Side-chain changes in a minibinder against an actinomycete pyridoxamine 5'-phosphate oxidase N-terminal domain-containing protein

Target sequence: MTPTTEFLFRPEDATPMSTDEADLMPWPAAAEQFAAAPKYWLATGRADGRPHVMPVLGVWLGATLAISCRPGSVKGRNLLRDGAGGGGHCVVTAATDLGDLVLEGTARHVTGLARQDAVAAAFAATYDWRFALRDGRIFDDSLPGSPEYAFFEITLAKAFGYGPDGLTATRWRF

Starting binder, 75 residues: SYPAVRAVAERVGVDLDELIEALRHIYRFLSGREPTPDQVDALFETLLRFFGRPDPAFAVLFVYAMVEEIRDDER

Structure prediction before any mutation:
Amino acid sequence: MTPTTEFLFRPEDATPMSTDEADLMPWPAAAEQFAAAPKYWLATGRADGRPHVMPVLGVWLGATLAISCRPGSVKGRNLLRDGAGGGGHCVVTAATDLGDLVLEGTARHVTGLARQDAVAAAFAATYDWRFALRDGRIFDDSLPGSPEYAFFEITLAKAFGYGPDGLTATRWRF
Amino acid sequence: SYPAVRAVAERVGVDLDELIEALRHIYRFLSGREPTPDQVDALFETLLRFFGRPDPAFAVLFVYAMVEEIRDDER
């Protein structure tokens, strides 16, 4: 996937920002940093418009980021509600050694059995977090009460990278 | 009592009783039952495995975030 890569700020708007193209962060480098991030922050919208932000774990399936949450949680309810309306807009952020990364995307509820298997395998490989998959429903039997979970896959629309020196900002459009 | 919880609370520098109460709250929410001390400690060890790999402070962060989300659910 080769998104367009551009300065986030126009030269006339960006003082004292860099306008040197060599300072732009290439997407492969940003993607690697996103994939290696130790934790993510997920922002979703409530029905009344108030944002909700919470730490989450995430796994990469090629070009998508998958997350797991209880469907009855605030973030689960926000994503299920918005997804039913054709949206599911969310933002994921991570702090990395190369800078602060922001992903804007759309979350889709993962209901297909093969795709659930792929997400579950990625969680097991990345975090040793092992889900029990039972006829399209997902459980964590290692926790009290065997709570049910839902998977969401986030497809990228835009991403932003803010370099650690505070002078470089990159935008990627997918 | 609470050996894993105690060790991490001391290492991270958070209040032991607060961390225990947060874990008891999560346990009750998930199972509907009051946990024993051993069950609280086992829950925390499980959460450490998922969330604490880079730093046990992340597991504490996720515990408190879960409690806040549960309180919003209960409203």
């Amino acid at each position: 996937m080769t998104p367009t890569t551009e300065f986030l700020f126009r030269p006339e708007d960006a003082t004292p920002m860099s306008t040197d193209e060599a300072d732009l962060m290439p997407w492969p480098a940003a993607a690697e940093q996103f994939a290696a991030a130790p934790k993510y922050w997920l922002a979703t919208g409530r029905a009344d418009g108030r944002p909700h932000v919470m730490p989450v774990l995430g796994v990469w399936l090629g070009a998508t980021l998958a997350i797991s949450c209880r469907p009855g949680s605030v973030k689960g309810r926000n994503l299920l509600r918005d997804g039913a309306g054709g949206g599911g807009h969310c933002v994921v952020t991570a702090a990395t050694d190369l800078g602060d990364l922001v992903l804007e995307g759309t979350a889709r509820h993962v209901t297909g059995l093969a795709r659930q298997d792929a997400v579950a395998a990625a969680f097991a490989a990345t975090y040793d977090w092992r889900f029990a998959l039972r006829d399209g429903r997902i459980f964590d039997d290692s926790l009290p009460g065997s709570p049910e979970y839902a998977f969401f896959e986030i497809t990228l629309a835009k991403a932003f990278g803010y370099g650690p020196d505070g002078l470089t900002a990159t935008r990627w459009r997918f | 009592s609470y050996p894993a919880v105690r060790a991490v609370a001391e290492r991270v520098g958070v209040d032991l009783d607060e961390l225990i109460e947060a874990l008891r709250h999560i346990y009750r929410f998930l199972s509907g039952r009051e946990p024993t001390p051993d069950q609280v400690d086992a829950l925390f060890e499980t959460l450490l495995r998922f969330f604490g790999r880079p730093d046990p402070a992340f597991a504490v962060l996720f515990v408190y975030a879960m409690v806040e989300e549960i309180r919003d659910d209960e409203r």

Binder helix 4 lay across target Pro38, Lys39, Trp41 and Met54 to Leu57, with its acidic end facing target Arg46, Arg70, Lys75 and Arg77. Helix 3 met target Asp128 and Trp129, and helix 2 covered target Pro144. All structures and outcomes came from computation, and none was measured. Each mutant was made from, and compared with, the running best, initially the starting binder.

P54L/D73Y left predicted affinity about the same and was not kept. Binder Leu54 touched target Pro38, as the proline had. Binder Tyr73 rested against target Gly72, giving up the aspartate's salt bridges to target Arg70 and Arg77, which therefore seemed to add little.

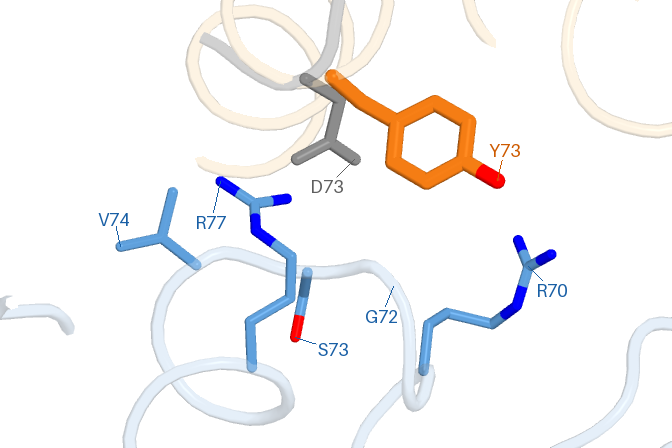
D73Y near target Arg70, Gly72 and Arg77, with the old side chain in gray, the new one in orange and target residues in blue. Only one of the repeated predictions is pictured each time, with dashes for its possible hydrogen bonds; the text counts only contacts that most of the models share.

E69D/D72P made no appreciable difference to the modelled interaction and was set aside. Binder Asp69 kept the salt bridge to target Lys75 and added one to Arg70, but lost the glutamate's hydrogen bonds to the target backbone at Val74 and Lys75. The bridge to target Arg46 passed from binder position 72 to Asp73, which left target Arg70 and Arg77. This exchange of partners may have offset the losses.

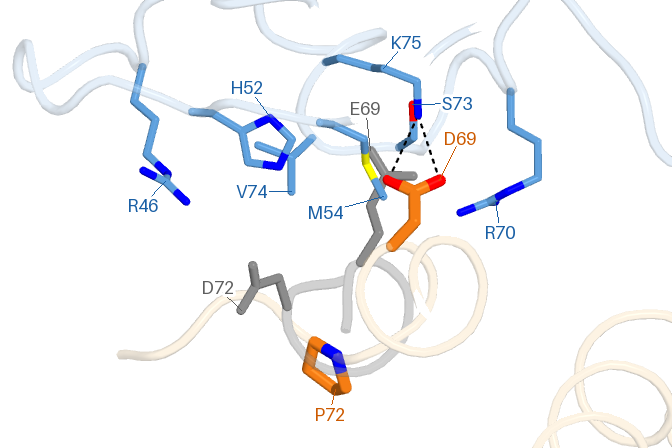
E69D/D72P with target Arg46, Arg70, Val74 and Lys75.

R49V/F50M was a poorer predicted binder. Binder Val49 still touched target Asp128 but could not form the arginine's salt bridge, which binder Arg53 took up. Binder Met50 stayed on target Trp129 and exchanged Asp128 for Leu143. Binder Glu69 also lost its hydrogen bonds to the target backbone, so no single cause stood out.

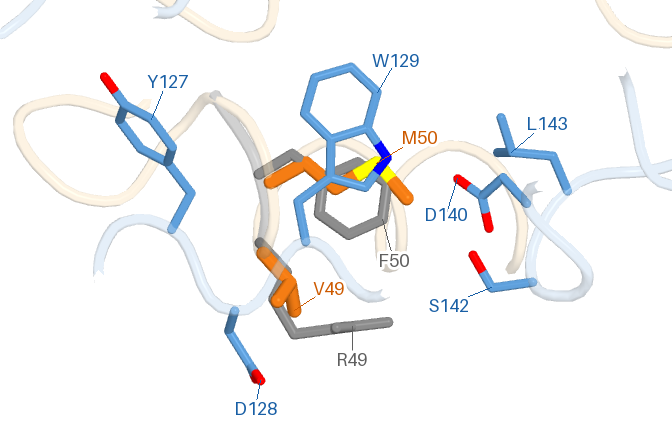
R49V/F50M beside target Asp128, Trp129 and Leu143.

F51K lowered predicted affinity. Binder Phe51 had lain against target Leu57 and Trp129, whereas the lysine sat by target Tyr127 and Asp128, with a main-chain hydrogen bond to Tyr127. A charged side chain was probably a poor substitute for a ring on this hydrophobic patch.

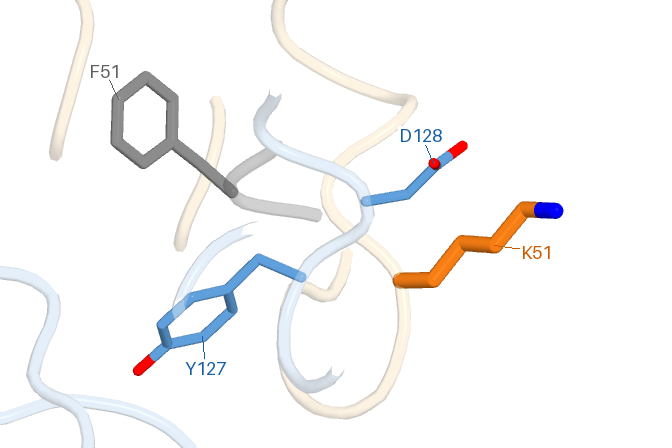
F51K with target Tyr127 and Asp128, the old binder laid onto the new pose.

S31A/F62L was disfavored by the calculation. Binder Phe62 had spanned target Pro55, Val56 and Leu57, but leucine only grazed Pro55, and binder Ala31 kept little of the serine's contact with target Pro144. Either smaller side chain could have caused the loss.

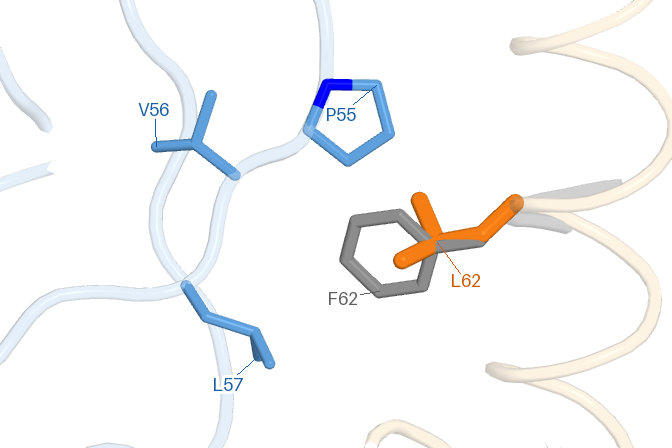
F62L against target Pro55, Val56 and Leu57.

With A65L, the modelled interaction became much weaker. Binder Leu65 touched target Pro55 as alanine had, but binder Leu61 came away from Pro55, binder Phe62 left target Val56, and binder Glu69 lost its hydrogen bond to target Val74. The added bulk probably propped helix 4 away from the surface.

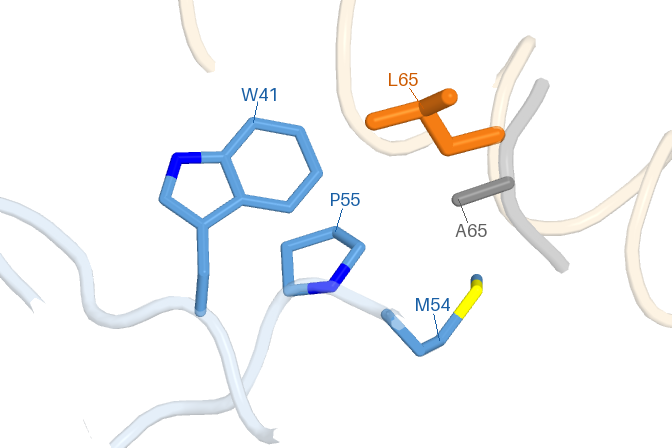
A65L with target Trp41, Met54 and Pro55.

F62V/E69D had lower predicted affinity. Binder Val62 reached target Pro55 but no longer Val56 or Leu57. Binder Asp69 bonded to target His52 and Arg70 instead of Lys75. Because E69D had been tolerated alongside D72P, the missing ring was the likelier cause, although it was not tested alone.

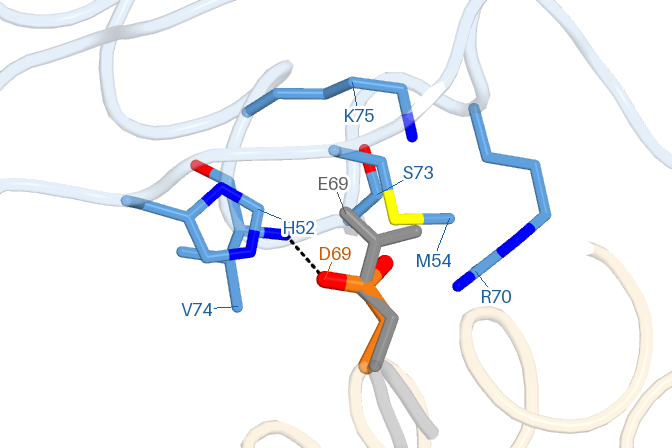
E69D among target His52, Arg70, Val74 and Lys75.

L30V/F51A weakened the modelled interaction. Binder Val30 held target Pro144 but lost Pro147, while binder Ala51 lost target Trp129 and scarcely reached Leu57. Binder Phe62 also left target Pro55 and Val56. Both changes removed nonpolar surface, a plausible reason for the decline.

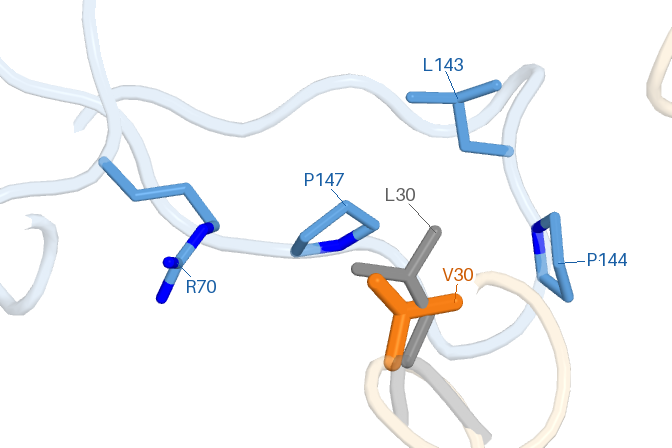
L30V near target Pro144 and Pro147.

D73E raised predicted affinity and became the running best. Binder Glu73 kept the salt bridge to target Arg70, lost that to Arg77, and settled against target Gly72 and Ser73. Binder Asp72 also gained contact with target Val74. The extra methylene may have let the side chain lie along this target loop while still pairing its charge.

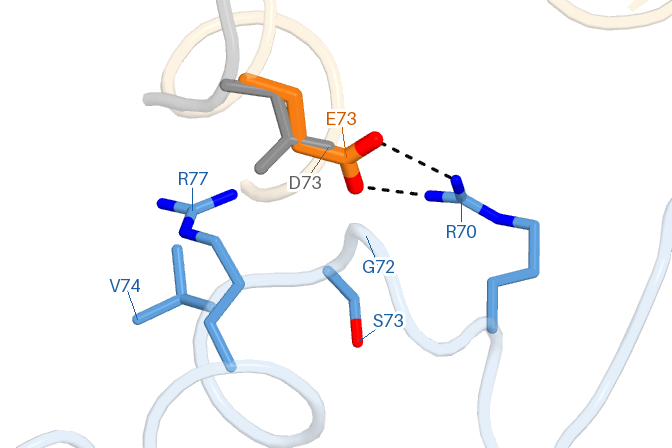
D73E with target Arg70, Gly72, Ser73 and Arg77.

L30T/S31I was a far poorer predicted binder. Binder Leu30 and Ser31 had both rested on target Pro144, with Leu30 also reaching Pro147. The mutant could not be placed reliably, so its contacts were unknown. A polar threonine may have suited the prolines poorly, or isoleucine may have lacked room, and both are β-branched residues that can strain a helix.

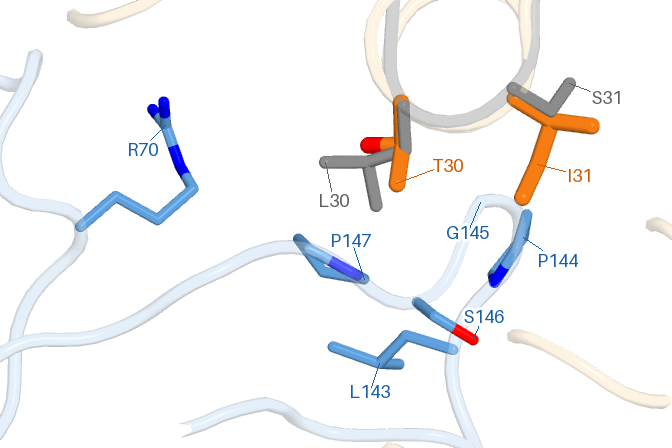
L30T/S31I laid onto the earlier design's pose, near target Pro144 and Pro147.

For R53K/E73A, predicted affinity was lower. Binder Lys53 lacked the arginine's hydrogen bond to the backbone of target Thr126. Binder Ala73 lost target Arg70, Gly72 and Ser73 and merely brushed Arg77. Each change removed a polar interaction, and their effects could not be separated.

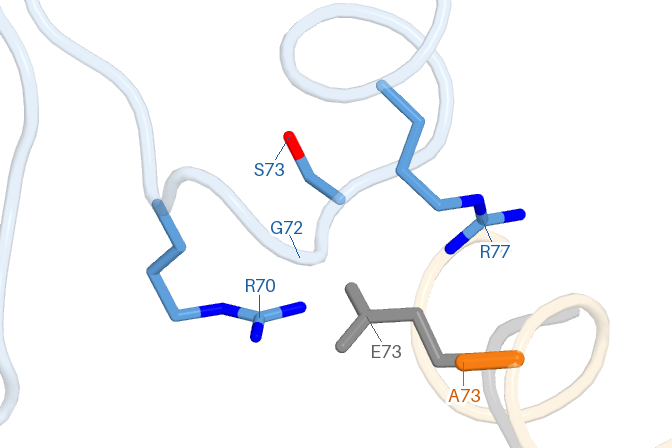
E73A beside target Arg70, Gly72, Ser73 and Arg77.

F51Y/F58M was favored by the calculation and was carried forward with D73E. Binder Tyr51 retained target Leu57 and Trp129, and binder Met58 retained target Pro38 and Lys39. Binder Arg49 gained a hydrogen bond to the backbone of target Asp128, which may have helped, while binder Glu73 left target Gly72. The contacts did not reveal which change was responsible.

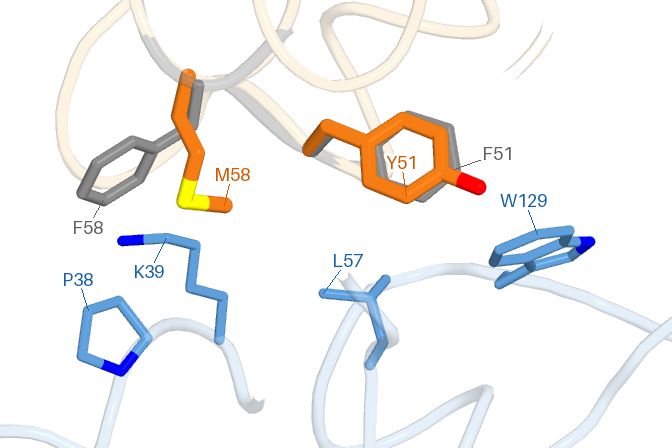
F51Y/F58M with target Pro38, Lys39, Leu57 and Trp129.

E73Y made the modelled interaction weaker. Binder Tyr73 leaned on target Gly72, without the glutamate's salt bridge to target Arg70 or its contact with Ser73. Tyrosine had roughly matched aspartate in P54L/D73Y, suggesting that glutamate's advantage lay in charge and reach together.

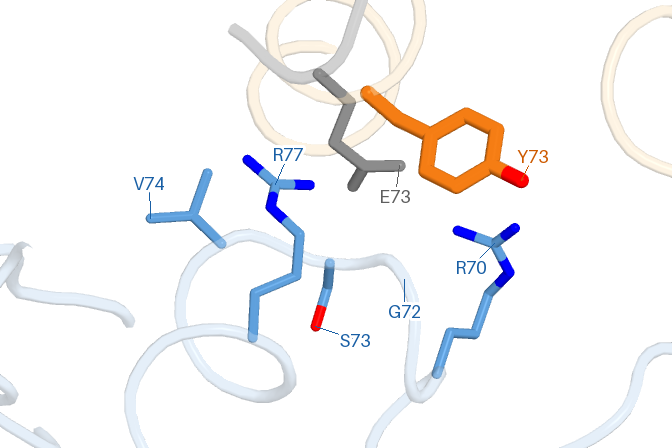
E73Y near target Arg70, Gly72 and Ser73.

Y51R/M66Q was disfavored by the calculation. Binder Arg51 left target Leu57 and Trp129 and only skimmed Tyr127. Binder Met66 had made marginal contact with target Met54, and glutamine found no stable partner. The resemblance to F51K pointed to position 51, without excluding a cost from M66Q.

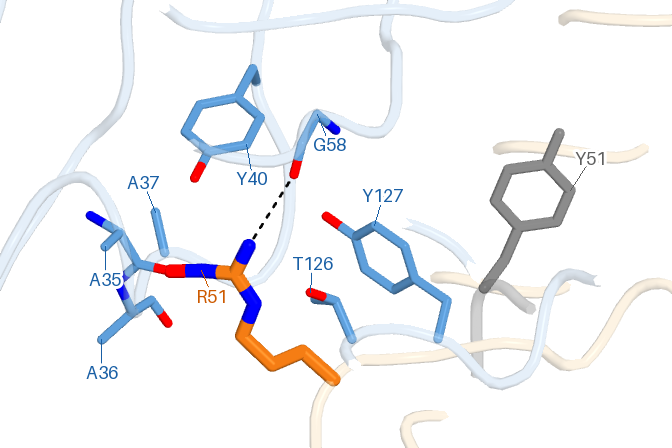
Y51R with target Tyr40, Thr126 and Tyr127, the old binder laid onto the new pose.

E69L/I70V gave much lower predicted affinity. Binder Glu69 had formed a salt bridge with target Lys75 and hydrogen bonds to the target backbone at Val74 and Lys75, none of which a leucine side chain can make. Binder Ile70 had hardly reached target Arg70. Loss of the carboxylate was thus the likelier cause, but the mutant's position on the target was too uncertain to show this.

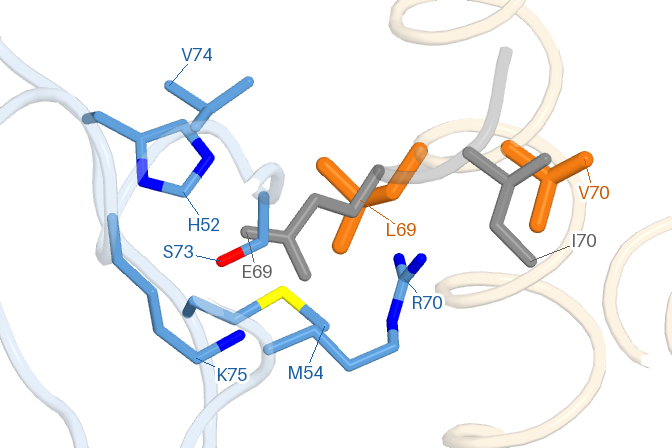
E69L/I70V with target Met54, Arg70, Val74 and Lys75.

F50I/D72E was a better predicted binder and became the running best. Binder Ile50 stayed on target Trp129 but dropped the phenylalanine's contact with Asp128. Binder Glu72 preserved the salt bridge to target Arg46 and the contact with Val74. Binder Tyr51 left target Trp129, and binder Leu61 moved from target Pro55 to Lys39. These shifts did not clearly explain the gain.

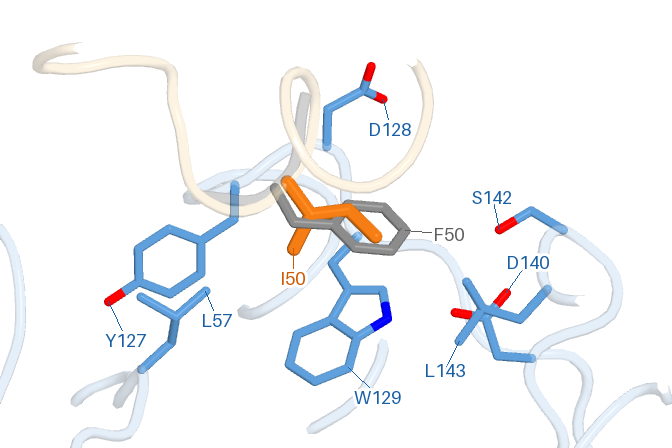
F50I beside target Asp128, Trp129 and Leu143.

The best design overall was F50I/F51Y/F58M/D72E/D73E. It was a far better predicted binder than the start, with a confidently modelled interface.

Final binder sequence: SYPAVRAVAERVGVDLDELIEALRHIYRFLSGREPTPDQVDALFETLLRIYGRPDPAMAVLFVYAMVEEIREEER

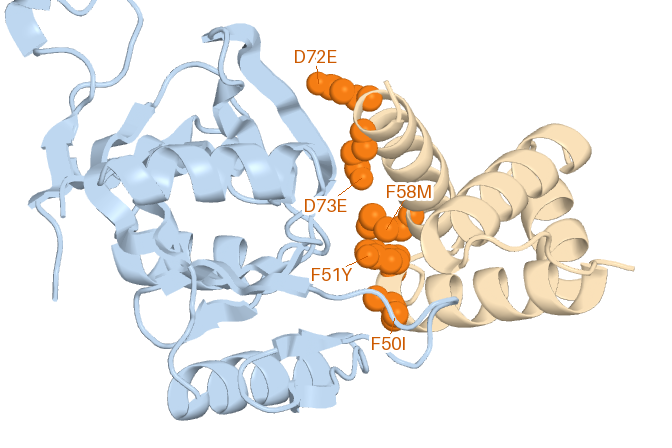
The whole final complex, with the target in pale blue, the binder in pale orange and side chains that differ from the start as orange spheres.

On binder helix 4, the predictions favored a small Ala65 against target Pro55, next to an aromatic Phe62 spanning target Pro55 to Leu57, while methionine served at binder position 58. They also favored acidic side chains facing the target's basic patch: a carboxylate at binder position 69 for target Lys75, and glutamate at binder position 73 for target Arg70 and Ser73. Binder Glu72 paired with target Arg46, although an acid there did not appear essential.

On helices 2 and 3, the calculation preferred an aromatic ring at binder position 51 over target Leu57, and the best design placed a hydrophobic Ile50 on target Trp129. It also retained binder Arg49 for target Asp128, and binder Leu30 and Ser31 around target Pro144. Single changes argued against bulk at binder position 65, positive charge at 51 and tyrosine in place of Glu73. Paired changes argued, less directly, against a nonpolar residue at binder position 49 or 69, a smaller one at 62, and β-branched residues at 30 and 31.